# Working through nanobody substitutions against the RimM PRC barrel

The surface covered by this nanobody ran from the target's N-terminal strand across a short helix and neighbouring strands to several loops, mixing charged side chains with hydrophobic ones. The target was the PRC barrel domain of ribosome maturation factor RimM from Leptospira borgpetersenii serovar Hardjo-bovis. None of these binders was made or assayed, so both the structures and the effects on binding are predictions.

Target sequence: KDEFYVRDLIGLQAIDEFGKSLNWKLTDIQDNPAHPILVFSKSEEEEILIPFLHVFVGELNLEKKTIVLIQPELWN

Starting nanobody (VHH, 121 residues): EVQLVESGGGLVQPGGSLRLSCAASGSISSINGMAWYRQAPGKGRELVAGIDSDGDTRYADSVKGRFTISRDNAKNTLYLQMNSLRPEDTAVYYCAFIVLSFSERKLTYYWGQGTLVTVSS

The predicted pose of the binder on its target:
Amino acid sequence: KDEFYVRDLIGLQAIDEFGKSLNWKLTDIQDNPAHPILVFSKSEEEEILIPFLHVFVGELNLEKKTIVLIQPELWN
Amino acid sequence: EVQLVESGGGLVQPGGSLRLSCAASGSISSINGMAWYRQAPGKGRELVAGIDSDGDTRYADSVKGRFTISRDNAKNTLYLQMNSLRPEDTAVYYCAFIVLSFSERKLTYYWGQGTLVTVSS
């Protein structure tokens, strides 16, 4: 198994499944009754809330500091 | 702990179908997501399909329309129905169960040992 503390995931850069950076950084993971919510900073003034499935079915890479989002276009 | 065992792999001709199963055993806590990954020789492991606790699904573009992920909540079993198989689908397929603990603020990926799928005439 692989284990990751949330504090060590803060700052991961979102990329698409082809490796292209979206310039979104993970800032928090929030509890939600239906499913966890990932909070990304898109800019200094804008946050994006993405449900677990769109992130946790993608690959995490702590050495490259990236997280893969599937179908990121759904979260304009 | 959770132990995952994949099954259902094998040799199949192009255009054929296979159904993969992933059975979980051990102490099963609340699971936030389940997914299939695959790894072809000489390549990294890539996501194939995922399903969350609400039943929402996502697929890699390369398999959309051909593969279907599903789960049996009562048995904690994950399935992948693979139709219209192509030689490029040849890989070892791994299931993953994903757990987020808010009390520990920790994300855990449990991996299976893999099942080989070979698509060749």

Numbering runs sequentially along each chain and follows no antibody scheme. Every substitution was made in the binder and compared with the template, meaning the best design up to that point.

## Step 1: Y109F

Binder Y109, in CDR3, made a backbone hydrogen bond with target D2 and lay against F4 and L60. Re: Y109F on this binder, it was predicted to bind the target more loosely.

The phenylalanine kept those contacts and added target F52 and H54, while binder Y37 also reached H54. The contacts do not explain the decline, but a longer list of neighbours evidently did not guarantee a better design.

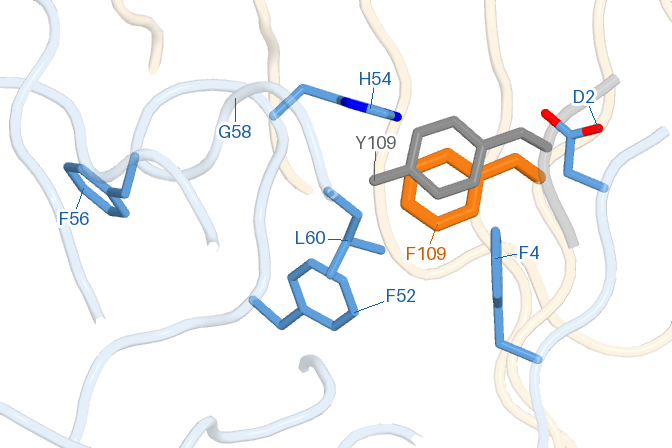
Y109F near target D2, F4, F52, H54 and L60, with the old side chain gray, the new one orange and target residues blue. Dashes in these pictures mark polar contacts in a single prediction; some don't hold up in repeat predictions, and the text doesn't count them.

## Step 2: N32D

Binder N32, in CDR1, rested against P36 in a target loop. The predicted effect of N32D on binding was neutral.

Aspartate only grazed P36. It has nearly the shape of asparagine but carries a negative charge, and neither the charge nor the thinner contact seemed to matter. The template stayed unchanged.

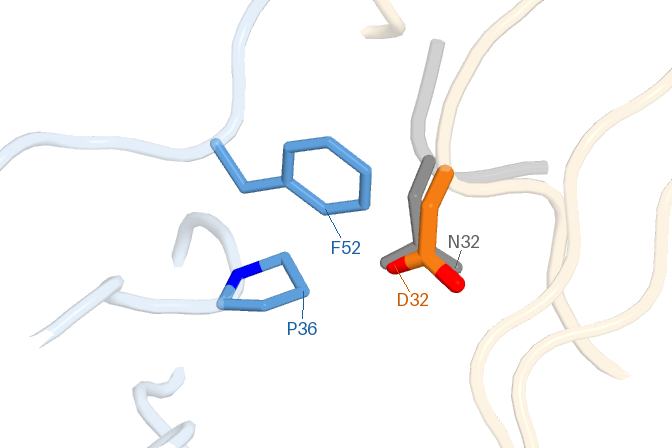
N32D beside target P36 and F52.

## Step 3: N32S

N32S put a shorter polar side chain in place of the same asparagine, next to target P36. Had it been adopted, the target would be expected to be held about equally tightly.

Serine also made only glancing contact with P36, which suggests that this packing contributed little. Asparagine remained in the template.

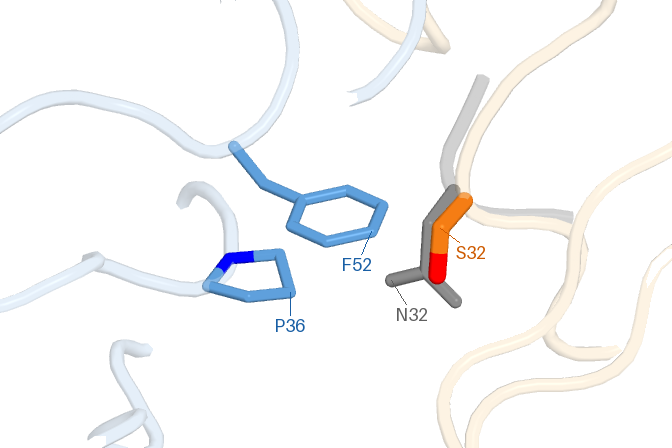
N32S with target P36 and F52.

## Step 4: G33M

Binder G33, in CDR1, had no side chain and no consistent contact with the target. Carrying G33M, the modelled complex appeared more stable than the template.

Methionine settled against target F52, L53 and H54. Binder N32 gained a hydrogen bond to the F52 backbone, although binder Y109 lost contact with target L60. A flexible, nonpolar side chain suits aromatic and aliphatic neighbours, and it probably filled space that glycine had left empty. G33M joined the template.

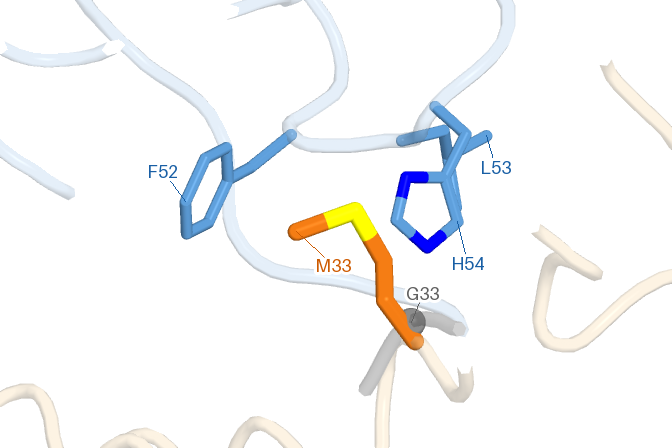
G33M next to target F52, L53 and H54.

## Step 5: L107T

Binder L107, in CDR3, paired its backbone with target F4 and packed its side chain against L9 and F52. Relative to the template, L107T greatly weakened the predicted association.

No reliable binding pose emerged, so the threonine's contacts cannot be described. Threonine is shorter and more polar than leucine, and it plausibly failed to cover a hydrophobic patch that helped anchor CDR3.

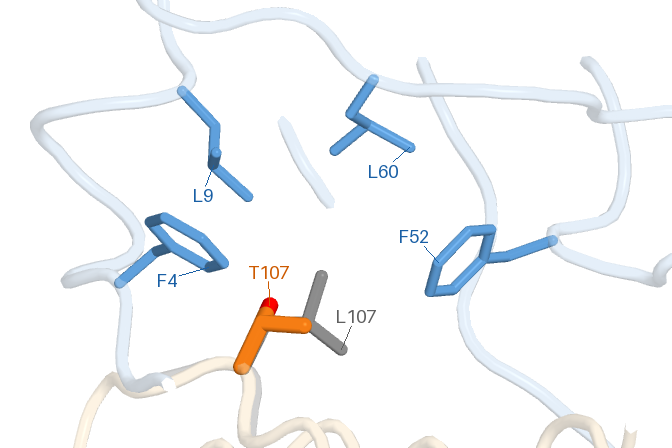
L107T with target F4, L9, F52 and L60.

## Step 6: L100Q

Binder L100, also in CDR3, leaned on target P36. With L100Q, the binder was predicted to bind more loosely.

Glutamine still touched P36, but binder F102 came away from target Q30 and P36, and binder W111 no longer packed against target K1. An amide is a poorer partner than leucine for a proline ring, and the swap may have unsettled the surrounding loop.

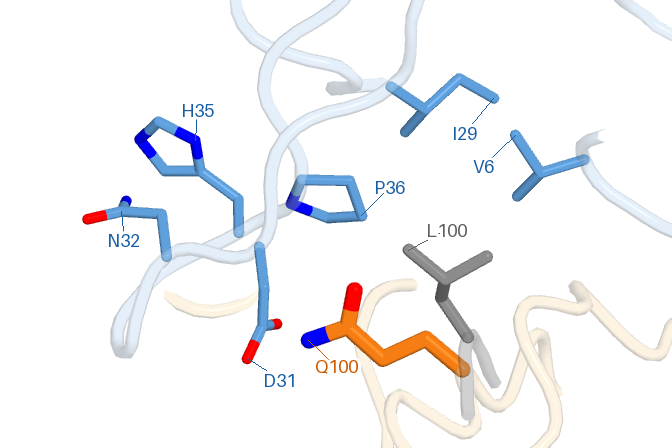
L100Q near target V6, I29, D31, H35 and P36.

## Step 7: M34H

Binder M34, in CDR1, used its backbone to hydrogen-bond with target H54. The computed effect of M34H on binding was neutral.

Histidine made the same bond. A main-chain interaction can survive a change of side chain, which likely explains the tolerance. The template kept methionine.

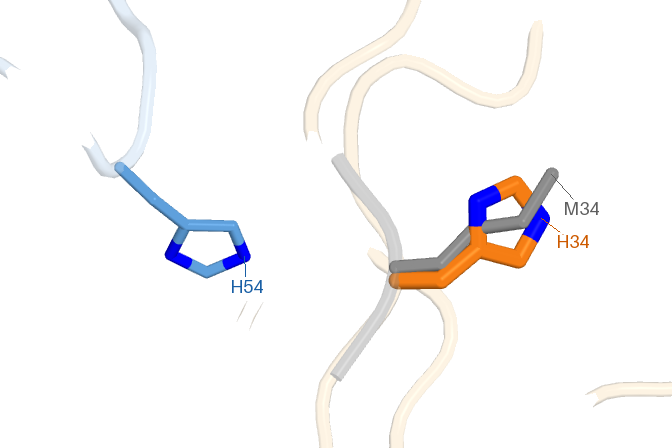
M34H beside target H54.

## Step 8: R58N

Binder R58, in CDR2, hydrogen-bonded to the backbone of target H54 and lay against H54 and I70. With R58N in place, the target would be expected to be held more weakly.

Asparagine preserved both interactions with H54 but fell short of I70. Binder N32 also lost its bond to target F52, and binder F102 its contact with target P36. Arginine's long side chain probably supplied reach that a short amide could not.

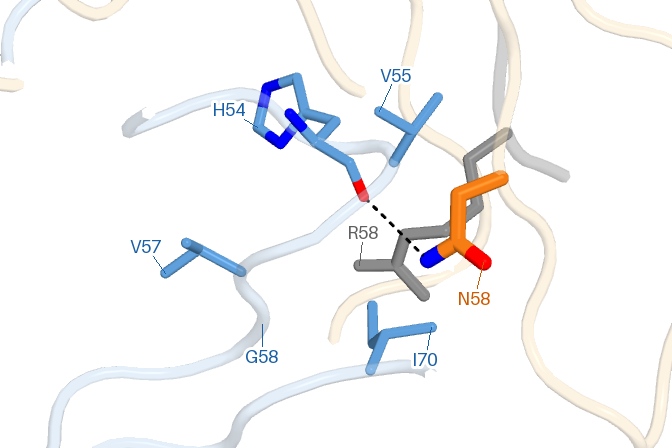
R58N with target H54, V55, V57 and I70.

## Step 9: G50Y

Binder G50, in CDR2, only brushed target H54. The modelled complex carrying G50Y appeared less stable than the template.

The binder shifted on the target, and the tyrosine merely skimmed L53 and H54. Binder L47 picked up target I70, but binder M33 lost H54, and binder N32 lost P36 and its bond to F52. The ring probably had no room in the original arrangement.

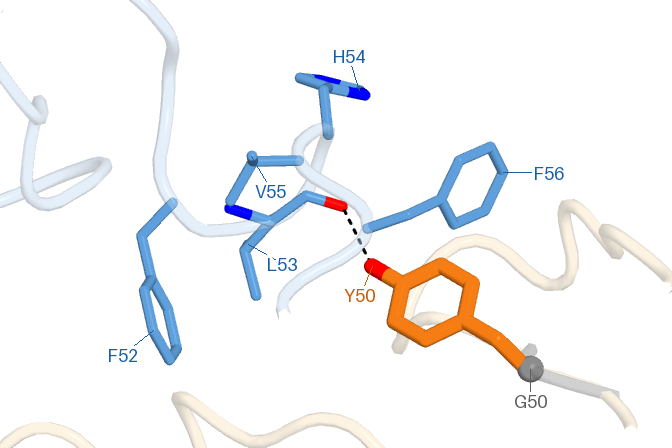
G50Y near target F52, L53, H54 and V55, with the old binder superimposed on the new pose.

## Step 10: M33A

M33A trimmed the binder methionine that lay against target F52, L53 and H54 to a methyl group. Relative to the template, it weakened the computed association.

Alanine touched only F52, and the pose moved. Binder N32, M34 and D52 lost hydrogen bonds to the target's F52–H54 stretch, while binder E1 and L47 gained packing with target K1 and I70, respectively. Since glycine had also fared worse than methionine, side-chain bulk seems to be what counted here.

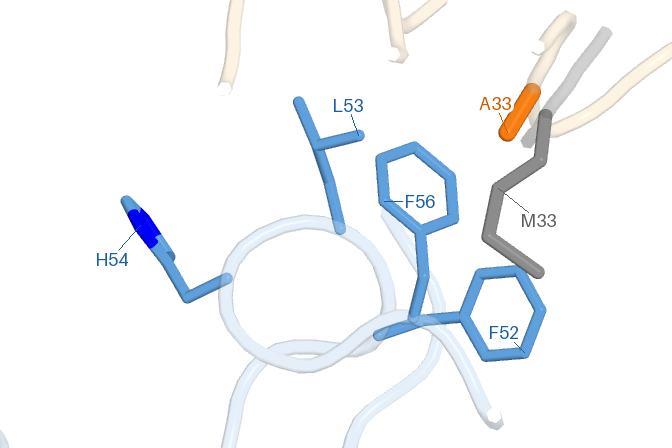
M33A with target F52, L53 and H54.

## Step 11: R58S

R58S replaced the binder arginine that spanned target H54 and I70 with a small hydroxyl-bearing residue. This version was predicted to bind the target more loosely.

Serine kept the H54 interactions and touched V55, but I70 was out of range, and binder N32 again lost its bond to target F52. Both short replacements hydrogen-bonded to H54, so arginine's advantage more likely lay in its length or charge.

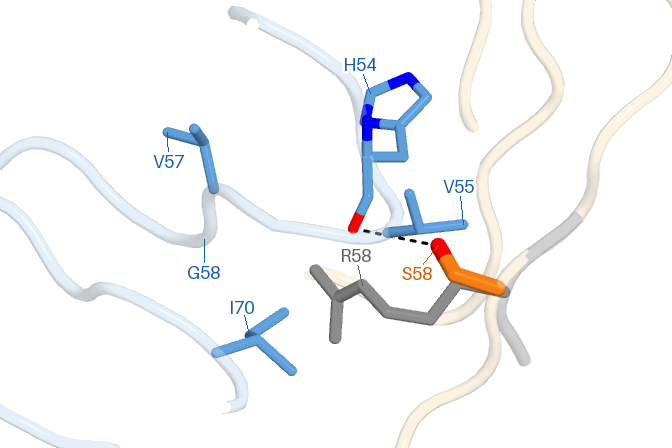
R58S beside target H54, V55, V57 and I70.

## Step 12: G50L

G50L placed a branched hydrophobic side chain where binder G50 had scarcely met target H54. The predicted effect on binding was strongly negative.

Leucine did pack against H54, and binder D56 gained a backbone hydrogen bond to it. However, binder M34 and D52 lost their bonds to H54, and binder N32 lost its bond to target F52. The side chain probably acted as a wedge between the target loop and its partners.

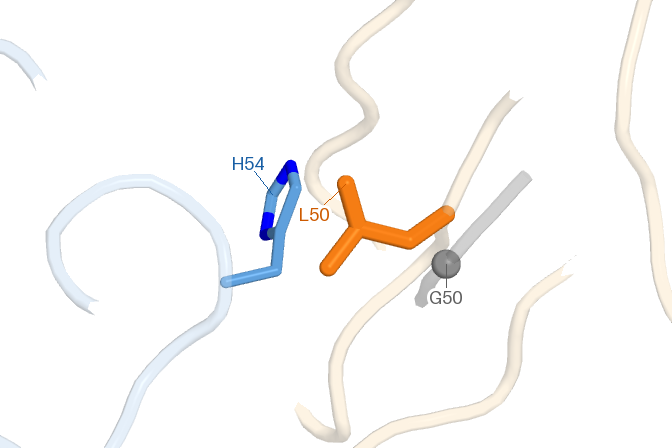
G50L next to target H54.

## Step 13: N32I

In this template, binder N32 both touched target P36 and hydrogen-bonded to the F52 backbone. Had N32I been adopted, the target would be expected to be held about as tightly as before.

Isoleucine gave up the hydrogen bond and packed against both P36 and F52. Either the trade was even or neither interaction mattered much, and the second reading also fits the aspartate and serine results. N32 was retained.

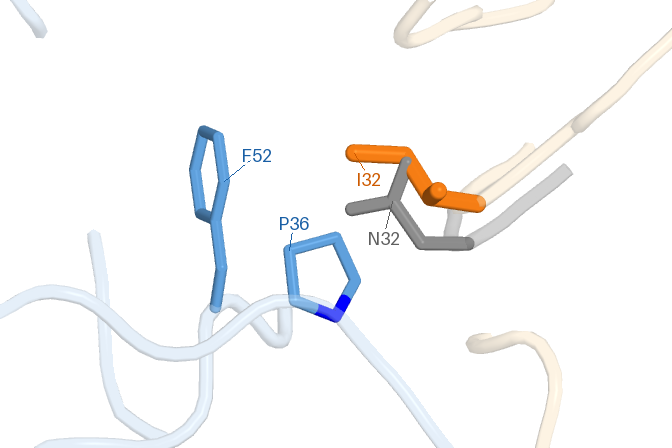
N32I with target P36 and F52.

## Step 14: G50P

G50P swapped the flexible binder glycine at the edge of target H54 for a rigid ring. Carrying it, the modelled complex appeared less stable than the template.

Proline contacted H54, but binder M34 lost its bond to that residue and binder R58 stopped packing against it. The bond from binder N32 to target F52 also disappeared. Even a compact side chain seemed to crowd the site, and proline may have strained the backbone too.

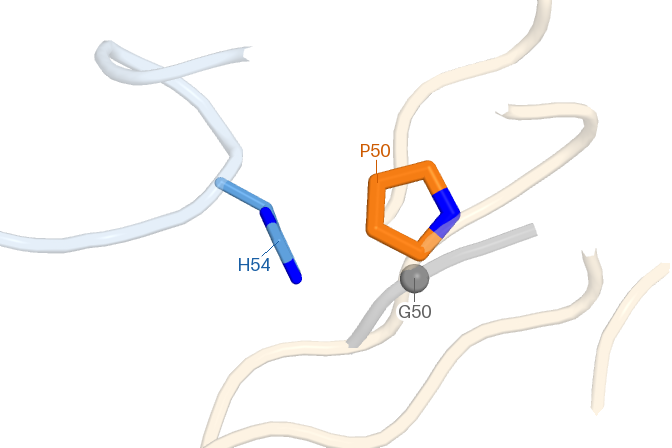
G50P beside target H54.

## Step 15: R105I

Binder R105, in CDR3, formed a salt bridge with target D28 and a hydrogen bond to the I29 backbone. It also met target V6 through packing and a main-chain hydrogen bond. Relative to the template, R105I sharply weakened the predicted association.

Isoleucine kept both V6 interactions but lost D28 and I29, and binder N32 lost its bond to target F52. The arginine's charged, hydrogen-bonding tip was probably the valuable part, and a hydrocarbon could not replace it.

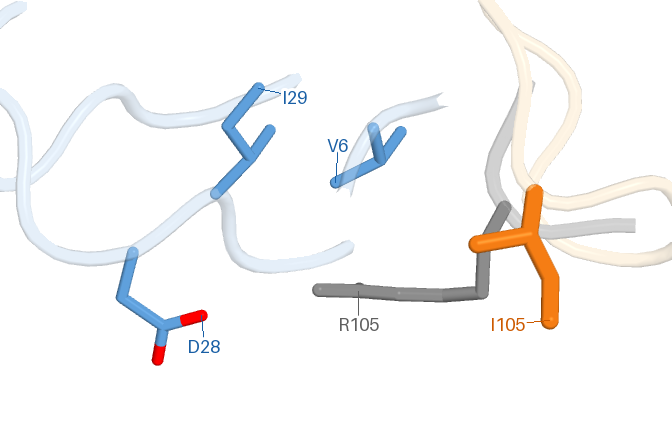
R105I with target V6, D28 and I29.

## Step 16: M34K

M34K introduced a positive charge at binder M34, whose backbone was hydrogen-bonded to target H54. With this substitution, the binder was predicted to bind more tightly.

Lysine retained that bond and made no new contact itself. Elsewhere, binder R58 gained a hydrogen bond to the target V57 backbone, and binder L100 reached target I29 and F52. Binder N32 and F102 lost target P36, and N32 lost its bond to F52. Methionine, histidine and lysine all made the same direct contact, so the benefit may have been indirect, through loop repositioning or attraction to an overall acidic target. M34K joined the template.

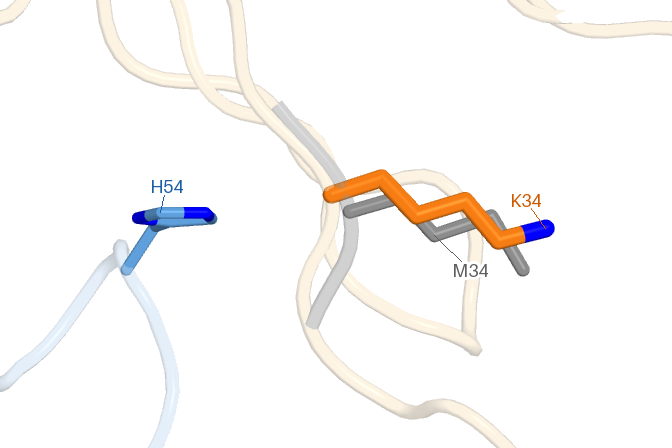
M34K next to target H54.

## Step 17: G50L

G50L was tried again, now alongside K34, with binder G50 still only grazing target H54. Its computed effect on binding was strongly negative.

Leucine packed against H54, while binder K34 lost its bond to H54 and binder D52 lost its bonds to the H54 and V55 backbones. Binder R105 gained a bond to the target I29 backbone, evidently too little to compensate. Similar damage in both templates supports the crowding explanation.

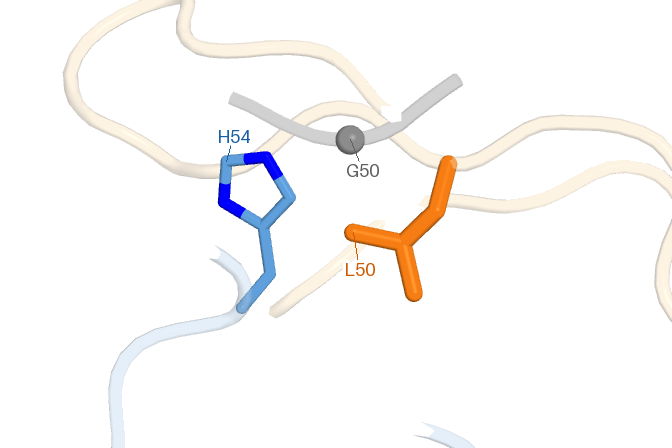
G50L with target H54.

## Step 18: L100F

By now binder L100 lay against target I29, P36 and F52. With L100F adopted, the target would be expected to be held about equally tightly.

Phenylalanine kept I29 and P36 and exchanged F52 for V6. Binder R105 gained a bond to the target I29 backbone, but it and binder F102 stopped packing against I29, and binder R58 lost its bond to target V57. Given the earlier glutamine result, hydrophobic character seemed to matter more than exact shape. Leucine stayed.

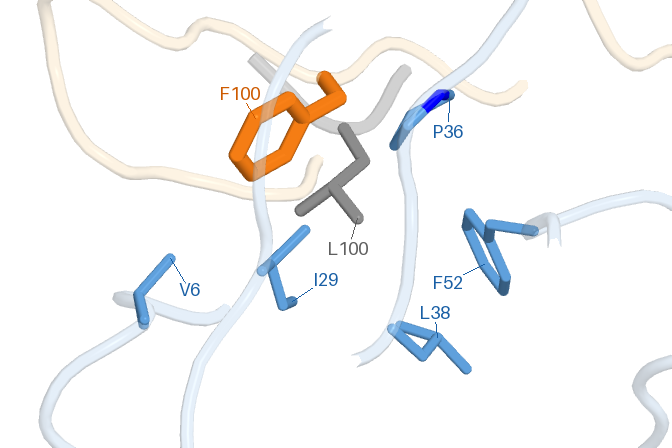
L100F among target V6, I29, P36, L38 and F52.

## What this target wants from a binder

The best design carried G33M/M34K. It was predicted to bind far better than the starting nanobody, with a confidently modelled interface.

Final sequence: EVQLVESGGGLVQPGGSLRLSCAASGSISSINMKAWYRQAPGKGRELVAGIDSDGDTRYADSVKGRFTISRDNAKNTLYLQMNSLRPEDTAVYYCAFIVLSFSERKLTYYWGQGTLVTVSS

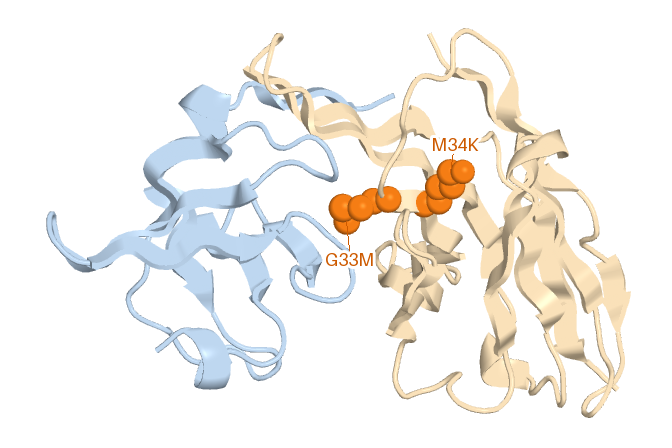
The whole final complex, with the target pale blue, the binder pale orange and side chains that differ from the start as orange spheres.

The predictions favored a CDR3 running along the target's N-terminal segment, with binder R105, L107 and Y109 pairing their backbones with target V6, F4 and D2. They called for arginine at 105 to meet target D28, and leucine at 107 to cover target F4, L9 and F52. Tyrosine was preferred to phenylalanine at 109, and binder position 100 suited a sizeable hydrophobic residue.

Around the target's F52–V57 stretch, the predictions favored methionine at binder position 33 for packing, lysine at 34 for less clear reasons, and a long arginine at 58 reaching target I70. Glycine was preferred at 50, probably because it let binder K34 and D52 hydrogen-bond to target H54. Binder position 32 accepted charged, polar and hydrophobic residues alike.

The changes to avoid, on these predictions, were adding a side chain at binder position 50, shortening 33 or 58, making 100 or 107 polar, and removing the charge at 105.